# Side-chain swaps in a minibinder for a phage gp6-like head-tail connector protein

Target, a phage gp6-like head-tail connector protein: MTLEELKLAMRIDHNFDDGFIQRLKDTAEDYIKDAVTLSPNRDAFFQNNPKFDTAVMFLVGAWYEQRVSSMDKALQEIPFGVTNFIQQFRGAYTDGI

Starting binder: SLKRLRRAIKRDIAQFKFFIDGLENANPGKPKPEKILQIIATLKEQKAIAQGNLAEAEAAIVAAGGDPDDDDN

In silico complex, binder last:
């Protein structure tokens, strides 16, 4: 998922928060991946994965709505729906090797 | 608590609706990219799952003698 796709979903039509949203996106991607597996081969499972893109979008949207000023606070604000995504990924995960 | 779980699920459903409506109404008059269509379909699937979970939580509150429309724990 690109930054522009994420902003479209969040209904953001300016660029003033682009750096912040990119950091939230990168943090959300790592958070979800780490919650599913620490395998060094994990990226293949999440590449071109619409469910993963949706989970990232859902988490970033929640963090941005709360105007989280630090990543420590962001990690305390995990929507229940993101937990459901993580459980689905854990059940489906393979190393793809 | 069940009532806290119910509120969390309702918040999730509202968030799914927000993204679905935003993406469906984006760039009016233009065909949607395939990736955006896949994301909308995923959001709708996950919203339906959340609605089922909401119904289960409300039924559990009623079974325990509570009122699901009462947000007080």
């Amino acid at each position: 998922m690109t930054l522009e796709e994420l902003k479209l979903a969040m209904r953001i039509d300016h660029n003033f928060d682009d750096g912040f949203i990119q950091r939230l996106k990168d943090t959300a991607e790592d958070y979800i991946k780490d919650a599913v597996t620490l395998s060094p081969n994990r990226d293949a499972f999440f590449q071109n994965n619409p469910k993963f893109d949706t989970a990232v979008m859902f988490l970033v949207g929640a963090w941005y709505e709360q105007r989280v000023s630090s990543m420590d606070k962001a990690l305390q604000e995990i929507p229940f729906g993101v937990t459901n995504f993580i459980q689905q990924f854990r059940g489906a995960y393979t190393d793809g090797i | 608590s069940l009532k806290r779980l119910r509120r969390a699920i309702k918040r999730d459903i509202a968030q799914f609706k927000f993204f679905i409506d935003g993406l469906e109404n984006a760039n009016p008059g233009k065909p949607k990219p395939e990736k955006i269509l896949q994301i909308i379909a995923t959001l709708k699937e996950q919203k339906a799952i959340a609605q089922g979970n909401l119904a289960e939580a409300e039924a559990a509150i009623v079974a325990a003698g509570g009122d699901p429309d009462d947000d007080d724990n």

All structures here are computed, and every change in binding is a prediction rather than a measurement.

Design 1. The binder swaps Q to L at position 15, in its first helix, and predicted affinity increases. Q15 rested against the target's F58, whereas L15 also reaches G61 and A62. These small target residues probably leave room beside the aromatic ring, which a nonpolar side chain fills better than an amide does. L15 is carried forward.

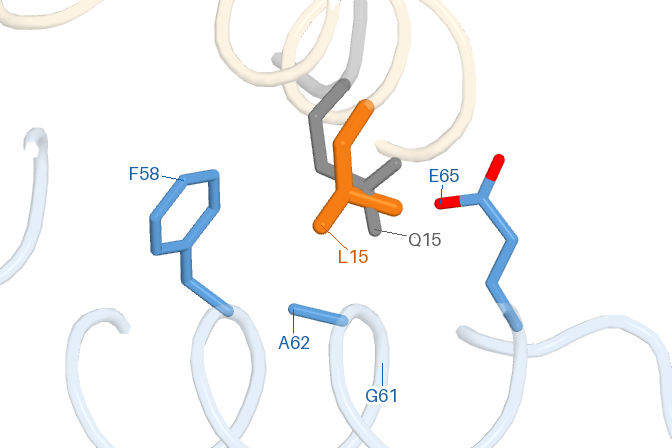
Q to L at binder position 15 near the target's F58, G61, A62 and E65, with the old side chain gray, the new one orange and target residues blue. These views use one predicted model apiece and draw its polar contacts as dashes; the text goes by what most predictions agree on, which may be fewer bonds.

Design 2. With L to Y at position 43, in the binder's second helix, the modelled interaction gets weaker than in the best design so far. L43 lay against the target's T54. The tyrosine extends that contact to M57 and F58 and hydrogen-bonds to the backbone of T54 and F58. These additions do not explain the loss, though a large polar ring may be awkward to bury here. L43 stays.

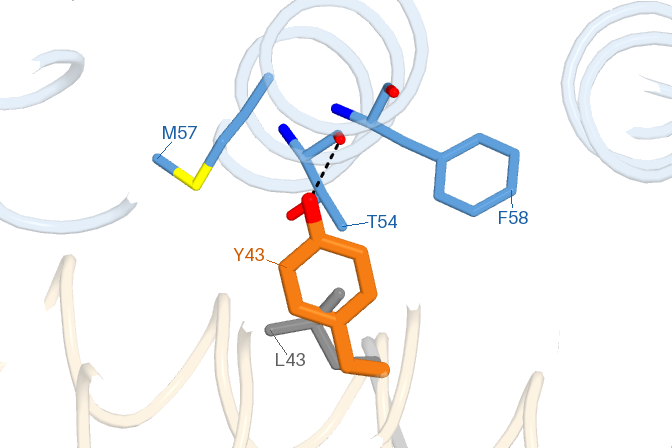
L to Y at binder position 43, with the target's T54, M57 and F58.

Design 3. Swapping K to E at position 35 sends computed binding down. In the second helix, K35 leaned on the target's E5 and formed salt bridges with E5 and D53. Glutamate gives these up and places a negative charge near D53, so attraction probably turns into repulsion. The swap is dropped.

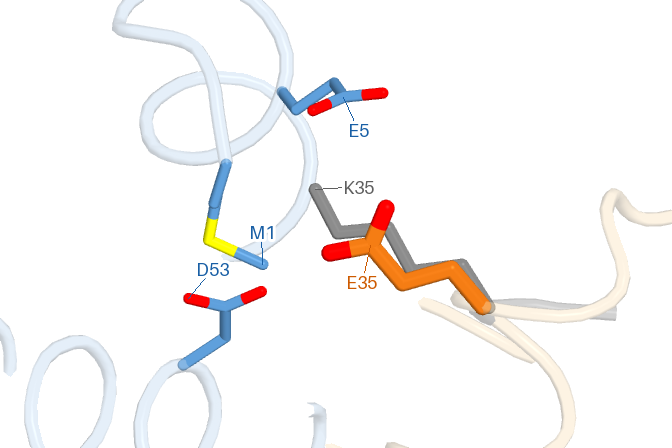
K to E at binder position 35, beside the target's M1, E5 and D53.

Design 4. The swap is K to R at position 35, and the design scores below the best so far. Arginine preserves the salt bridges to the target's E5 and D53 but loses lysine's packing against E5, while the binder's L15 slips off the target's G61. Positive charge alone seems insufficient, and shape may matter too. K35 is retained.

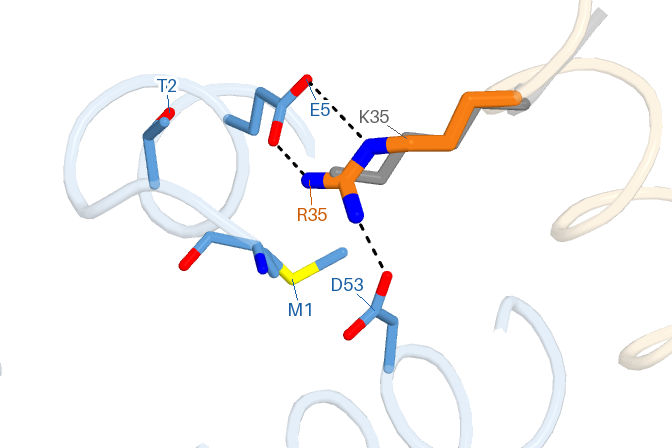
K to R at binder position 35, beside the target's M1, T2, E5 and D53.

Design 5. Two swaps come together in the first helix, F to Y at position 16 and G to H at position 22, and the modelled interface deteriorates. F16 touched the target's F58 and F85, but Y16 keeps only F58. H22, replacing a glycine that only grazed the target, meets A9 and R11 and hydrogen-bonds to the L8 backbone. The binder's F18 also loses its backbone hydrogen bond to R11. Either swap could be responsible, and neither is kept.

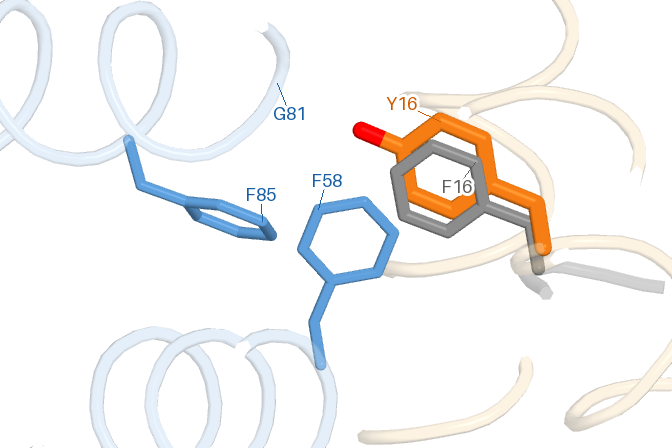
F to Y at binder position 16, with the target's F58, G81 and F85.

Design 6. Pairing F to H at position 18 with L to I at position 23 leaves predicted affinity about the same. F18 lay against the target's M10 and R11, while H18 only brushes R11 and E65. I23 keeps leucine's contact with the target's A9 but not M57. Further along the first helix, the binder's A8 and D12 gain contact with the target's F80, which may offset the losses. The best design so far stands.

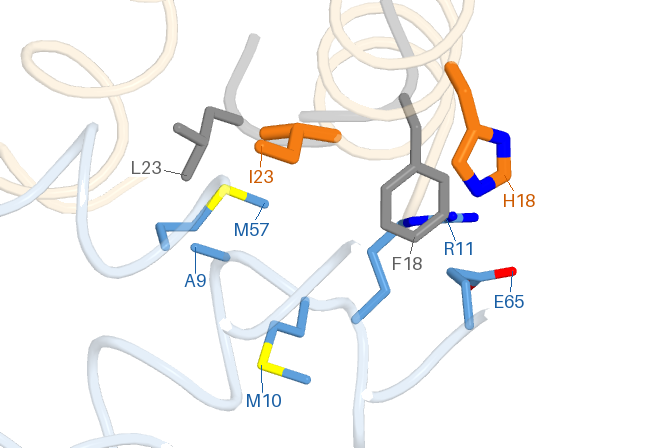
F to H at binder position 18 and L to I at position 23, with the target's A9, M10, R11, M57 and E65.

Design 7. Computed binding goes down with F to Y at position 18 and N to K at position 27. Y18 stays on the target's R11 but trades packing against M10 for a hydrogen bond to its backbone. In the binder's loop, K27 settles against the target's L8, which asparagine hardly reached. The new contacts bring no net gain, and the cost cannot be assigned to one swap. Both are discarded.

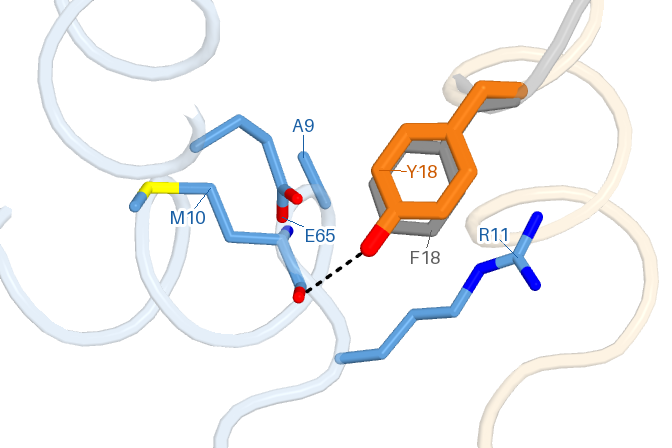
F to Y at binder position 18, with the target's A9, M10, R11 and E65.

Design 8. This design combines F to I at position 18 with K to Y at position 35, and the modelled interaction gets much weaker. I18 only skims the target's A9 and R11, losing phenylalanine's hold on M10 and R11. Y35 contacts the target's P50 and hydrogen-bonds to D53, but a neutral ring cannot make lysine's salt bridges. Disturbing both sites plausibly explains the size of the drop. Neither swap survives.

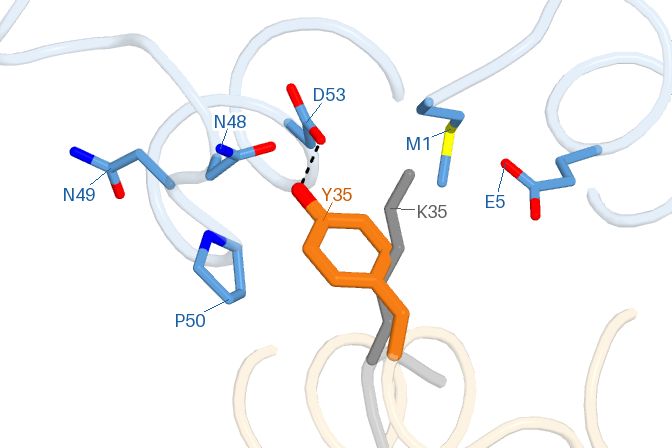
K to Y at binder position 35, with the target's M1, E5, N48, N49, P50 and D53.

Design 9. With L to I at position 15 and F to Y at position 18, predicted affinity decreases. Isoleucine branches closer to the backbone than leucine, and it touches the target's F58 without reaching G61 or A62. Y18 retains phenylalanine's contacts and adds a hydrogen bond to the target's M10 backbone. The poorer fit at position 15 is a plausible cause, though it is not isolated. L15 and F18 remain.

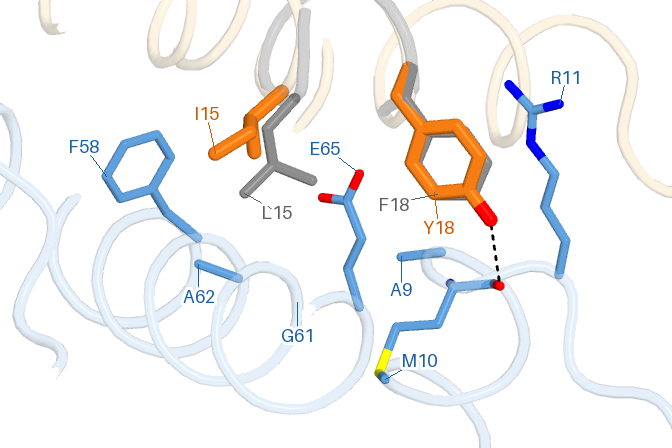
L to I at binder position 15 and F to Y at position 18, with the target's A9, M10, R11, F58, G61, A62 and E65.

Design 10. The binder swaps G to S at position 22, and the modelled interface improves. Glycine scarcely met the target's R11. Serine nestles against A9 and R11, hydrogen-bonding to R11 and to the backbone of A9. A small hydroxyl group seems well matched to this spot, where a target helix gives way to a loop. S22 joins L15 in the best design so far.

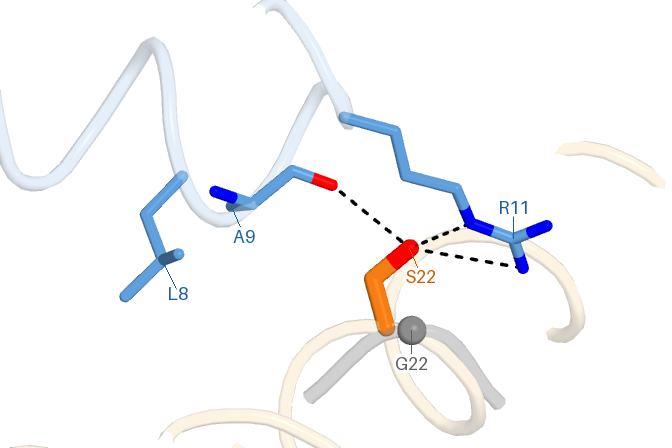
G to S at binder position 22, with the target's L8, A9 and R11.

Design 11. After L to F at position 15, computed binding goes down sharply. Like leucine, the ring touches the target's F58, G61 and A62, so the difference shows among its neighbours. The binder's F19 shifts from the target's M10 and G61 onto F58, and L23 loses the target's M57. The larger side chain may disturb how the whole first helix sits. L15 stays.

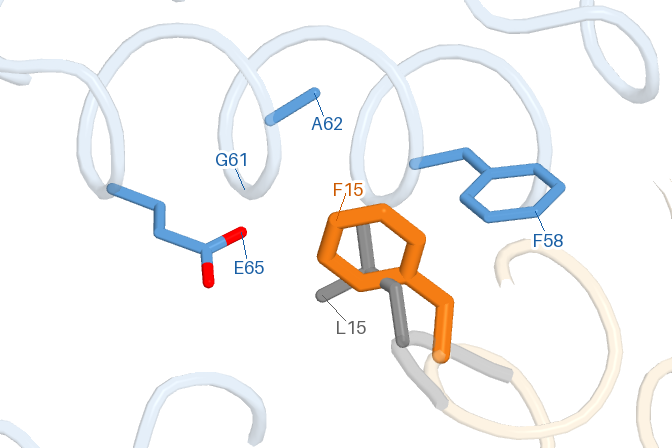
L to F at binder position 15, with the target's F58, G61, A62 and E65.

Design 12. Here the swaps are F to L at position 18 and Q to K at position 38, and the design scores far below the best so far. L18 still touches the target's R11 but loses M10 and the backbone hydrogen bond to R11. K38 rests on the target's P50 as glutamine did, although its charge might be unwelcome near the target's K51. The contacts alone do not explain so large a fall, and both swaps are dropped.

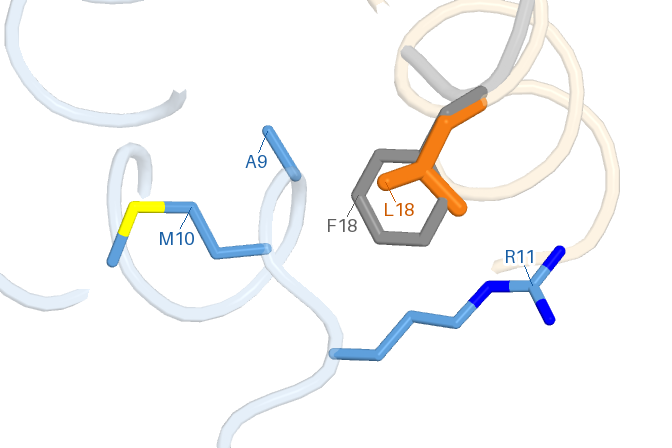
F to L at binder position 18, with the target's A9, M10 and R11.

Design 13. Swapping T to L at position 42 makes the modelled interaction much weaker. In the second helix, T42 sat against the target's K51 and T54. Leucine keeps these and adds P50, but the binder's F16 loses the target's F85. A bulkier residue may wedge the surfaces apart, so touching more of the target need not mean fitting it better. T42 is retained.

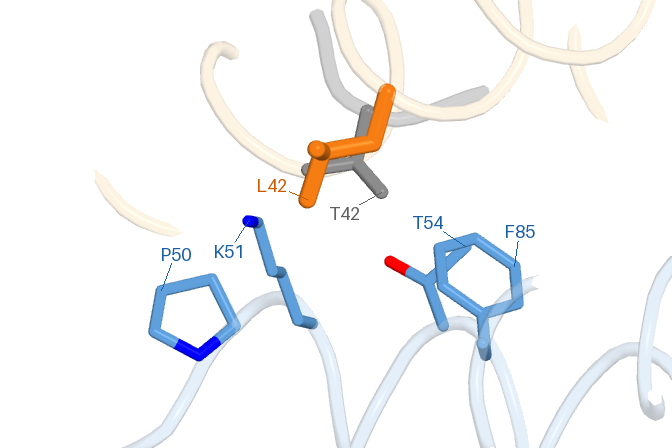
T to L at binder position 42, with the target's P50, K51, T54 and F85.

Design 14. The binder takes F to Y at position 18 and L to Y at position 23, and predicted affinity decreases. Y18 again trades packing on the target's M10 for a hydrogen bond to its backbone. Y23 keeps the target's A9 and M57, adds L8 and hydrogen-bonds to the E5 backbone. Meanwhile the binder's L15 leaves the target's G61 and A62, suggesting that the added bulk shifts the helix. Neither swap is kept.

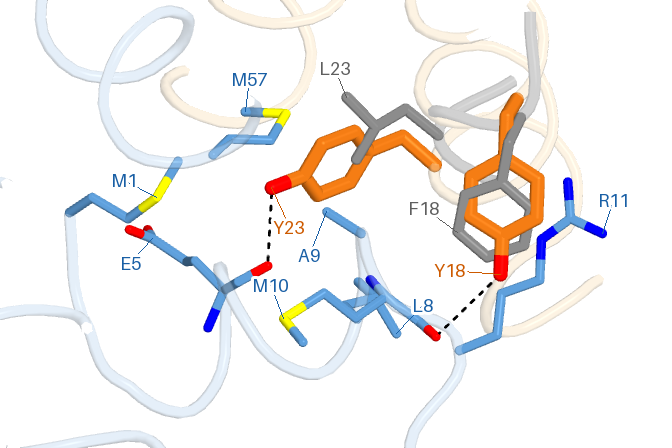
F to Y at binder position 18 and L to Y at position 23, with the target's M1, E5, L8, A9, M10, R11 and M57.

Design 15. With L to E at position 15 and L to M at position 23, the modelled interface deteriorates badly. E15 keeps the target's F58 but loses G61 and A62, and it brings a negative charge close to the target's E65. M23 holds on to the target's A9 and exchanges M57 for L8. Repulsion and lost packing at position 15 are likely contributors, though the methionine may share the cost. Both leucines stay.

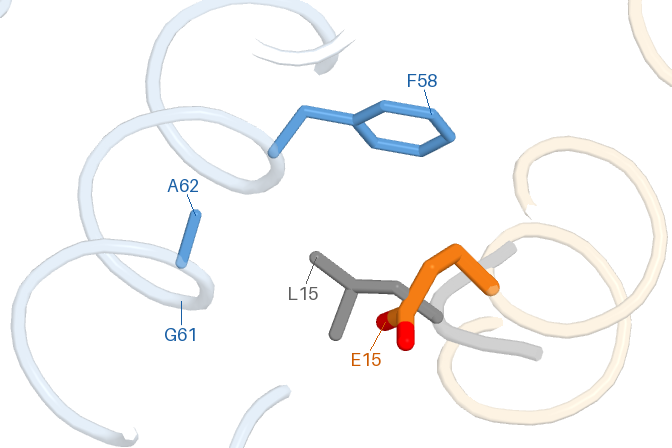
L to E at binder position 15, with the target's F58, G61 and A62.

Design 16. The swap I to S at position 39 leaves computed binding essentially unchanged. I39 lay against the target's P50 and T54, whereas serine hydrogen-bonds to T54. Elsewhere, the binder's F18 and S22 lose hydrogen bonds to the target's R11, and K35 loses its salt bridge to D53. The new bond may partly compensate, and a large nonpolar residue appears optional here. With no gain, I39 remains.

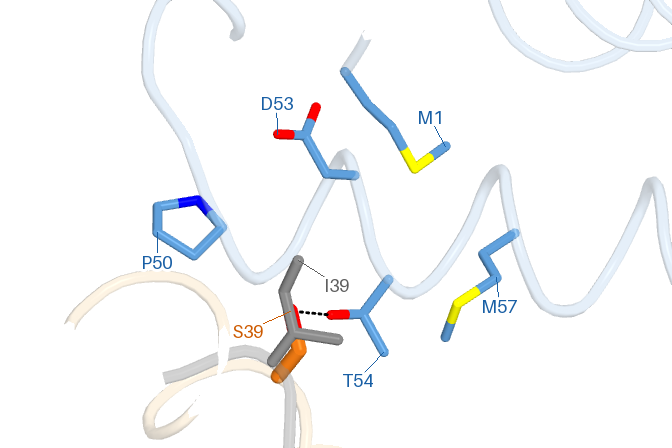
I to S at binder position 39, with the target's M1, P50, D53, T54 and M57.

Design 17. Combining F to L at position 19 with N to Q at position 53 makes the modelled interaction stronger. L19 keeps phenylalanine's contacts with the target's A9 and M57, gives up M10 and G61, and gains F58. In the second helix, N53 only grazed the target's F80, while the longer Q53 hydrogen-bonds to the target's N84. Easier packing, the new bond or both could account for the gain. Both swaps are carried forward.

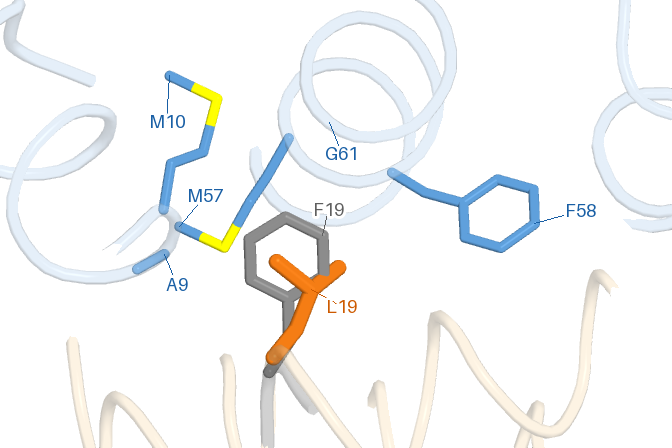
F to L at binder position 19, with the target's A9, M10, M57, F58 and G61.

The best design overall is design 17, which carries L15, L19, S22 and Q53. Its predicted affinity is far above that of the starting binder, and its interface is modelled with confidence.

Final binder: SLKRLRRAIKRDIALFKFLIDSLENANPGKPKPEKILQIIATLKEQKAIAQGQLAEAEAAIVAAGGDPDDDDN

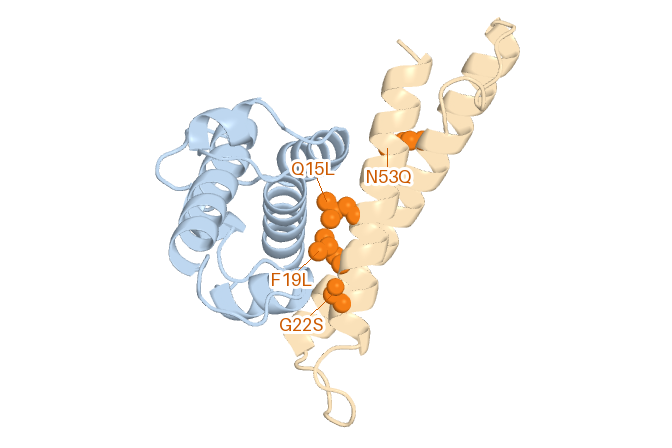
The whole final complex, with the target pale blue, the binder pale orange and side chains that differ from the start as orange spheres.

The predictions favor a first helix that covers the target's nonpolar surface with closely fitting side chains. Leucine at binder position 15 suits the target's F58, G61 and A62 better than glutamine or phenylalanine. The binder's F16 meets F58 and F85, L19 and L23 cover A9 and M57, and the untested L5 and I9 rest on F80. Phenylalanine is the supported choice at position 18, against the target's M10 and R11, although every alternative came with a second swap and the design containing histidine held level.

Around this core, the predictions favor well-placed polar groups: a small serine at binder position 22 for the target's A9 and R11, and lysine at position 35 for the acidic E5 and D53. Glutamine at position 53 reaches the target's N84, but its benefit cannot be separated from that of L19. Position 39 tolerates either isoleucine or serine.

The predictions argue against negative charge near the target's D53, and probably near E65, and against extra bulk at binder positions 42 and 43 or an aromatic ring at position 15. On this target, an added contact appears to help mainly when the neighbouring residues can keep their fit.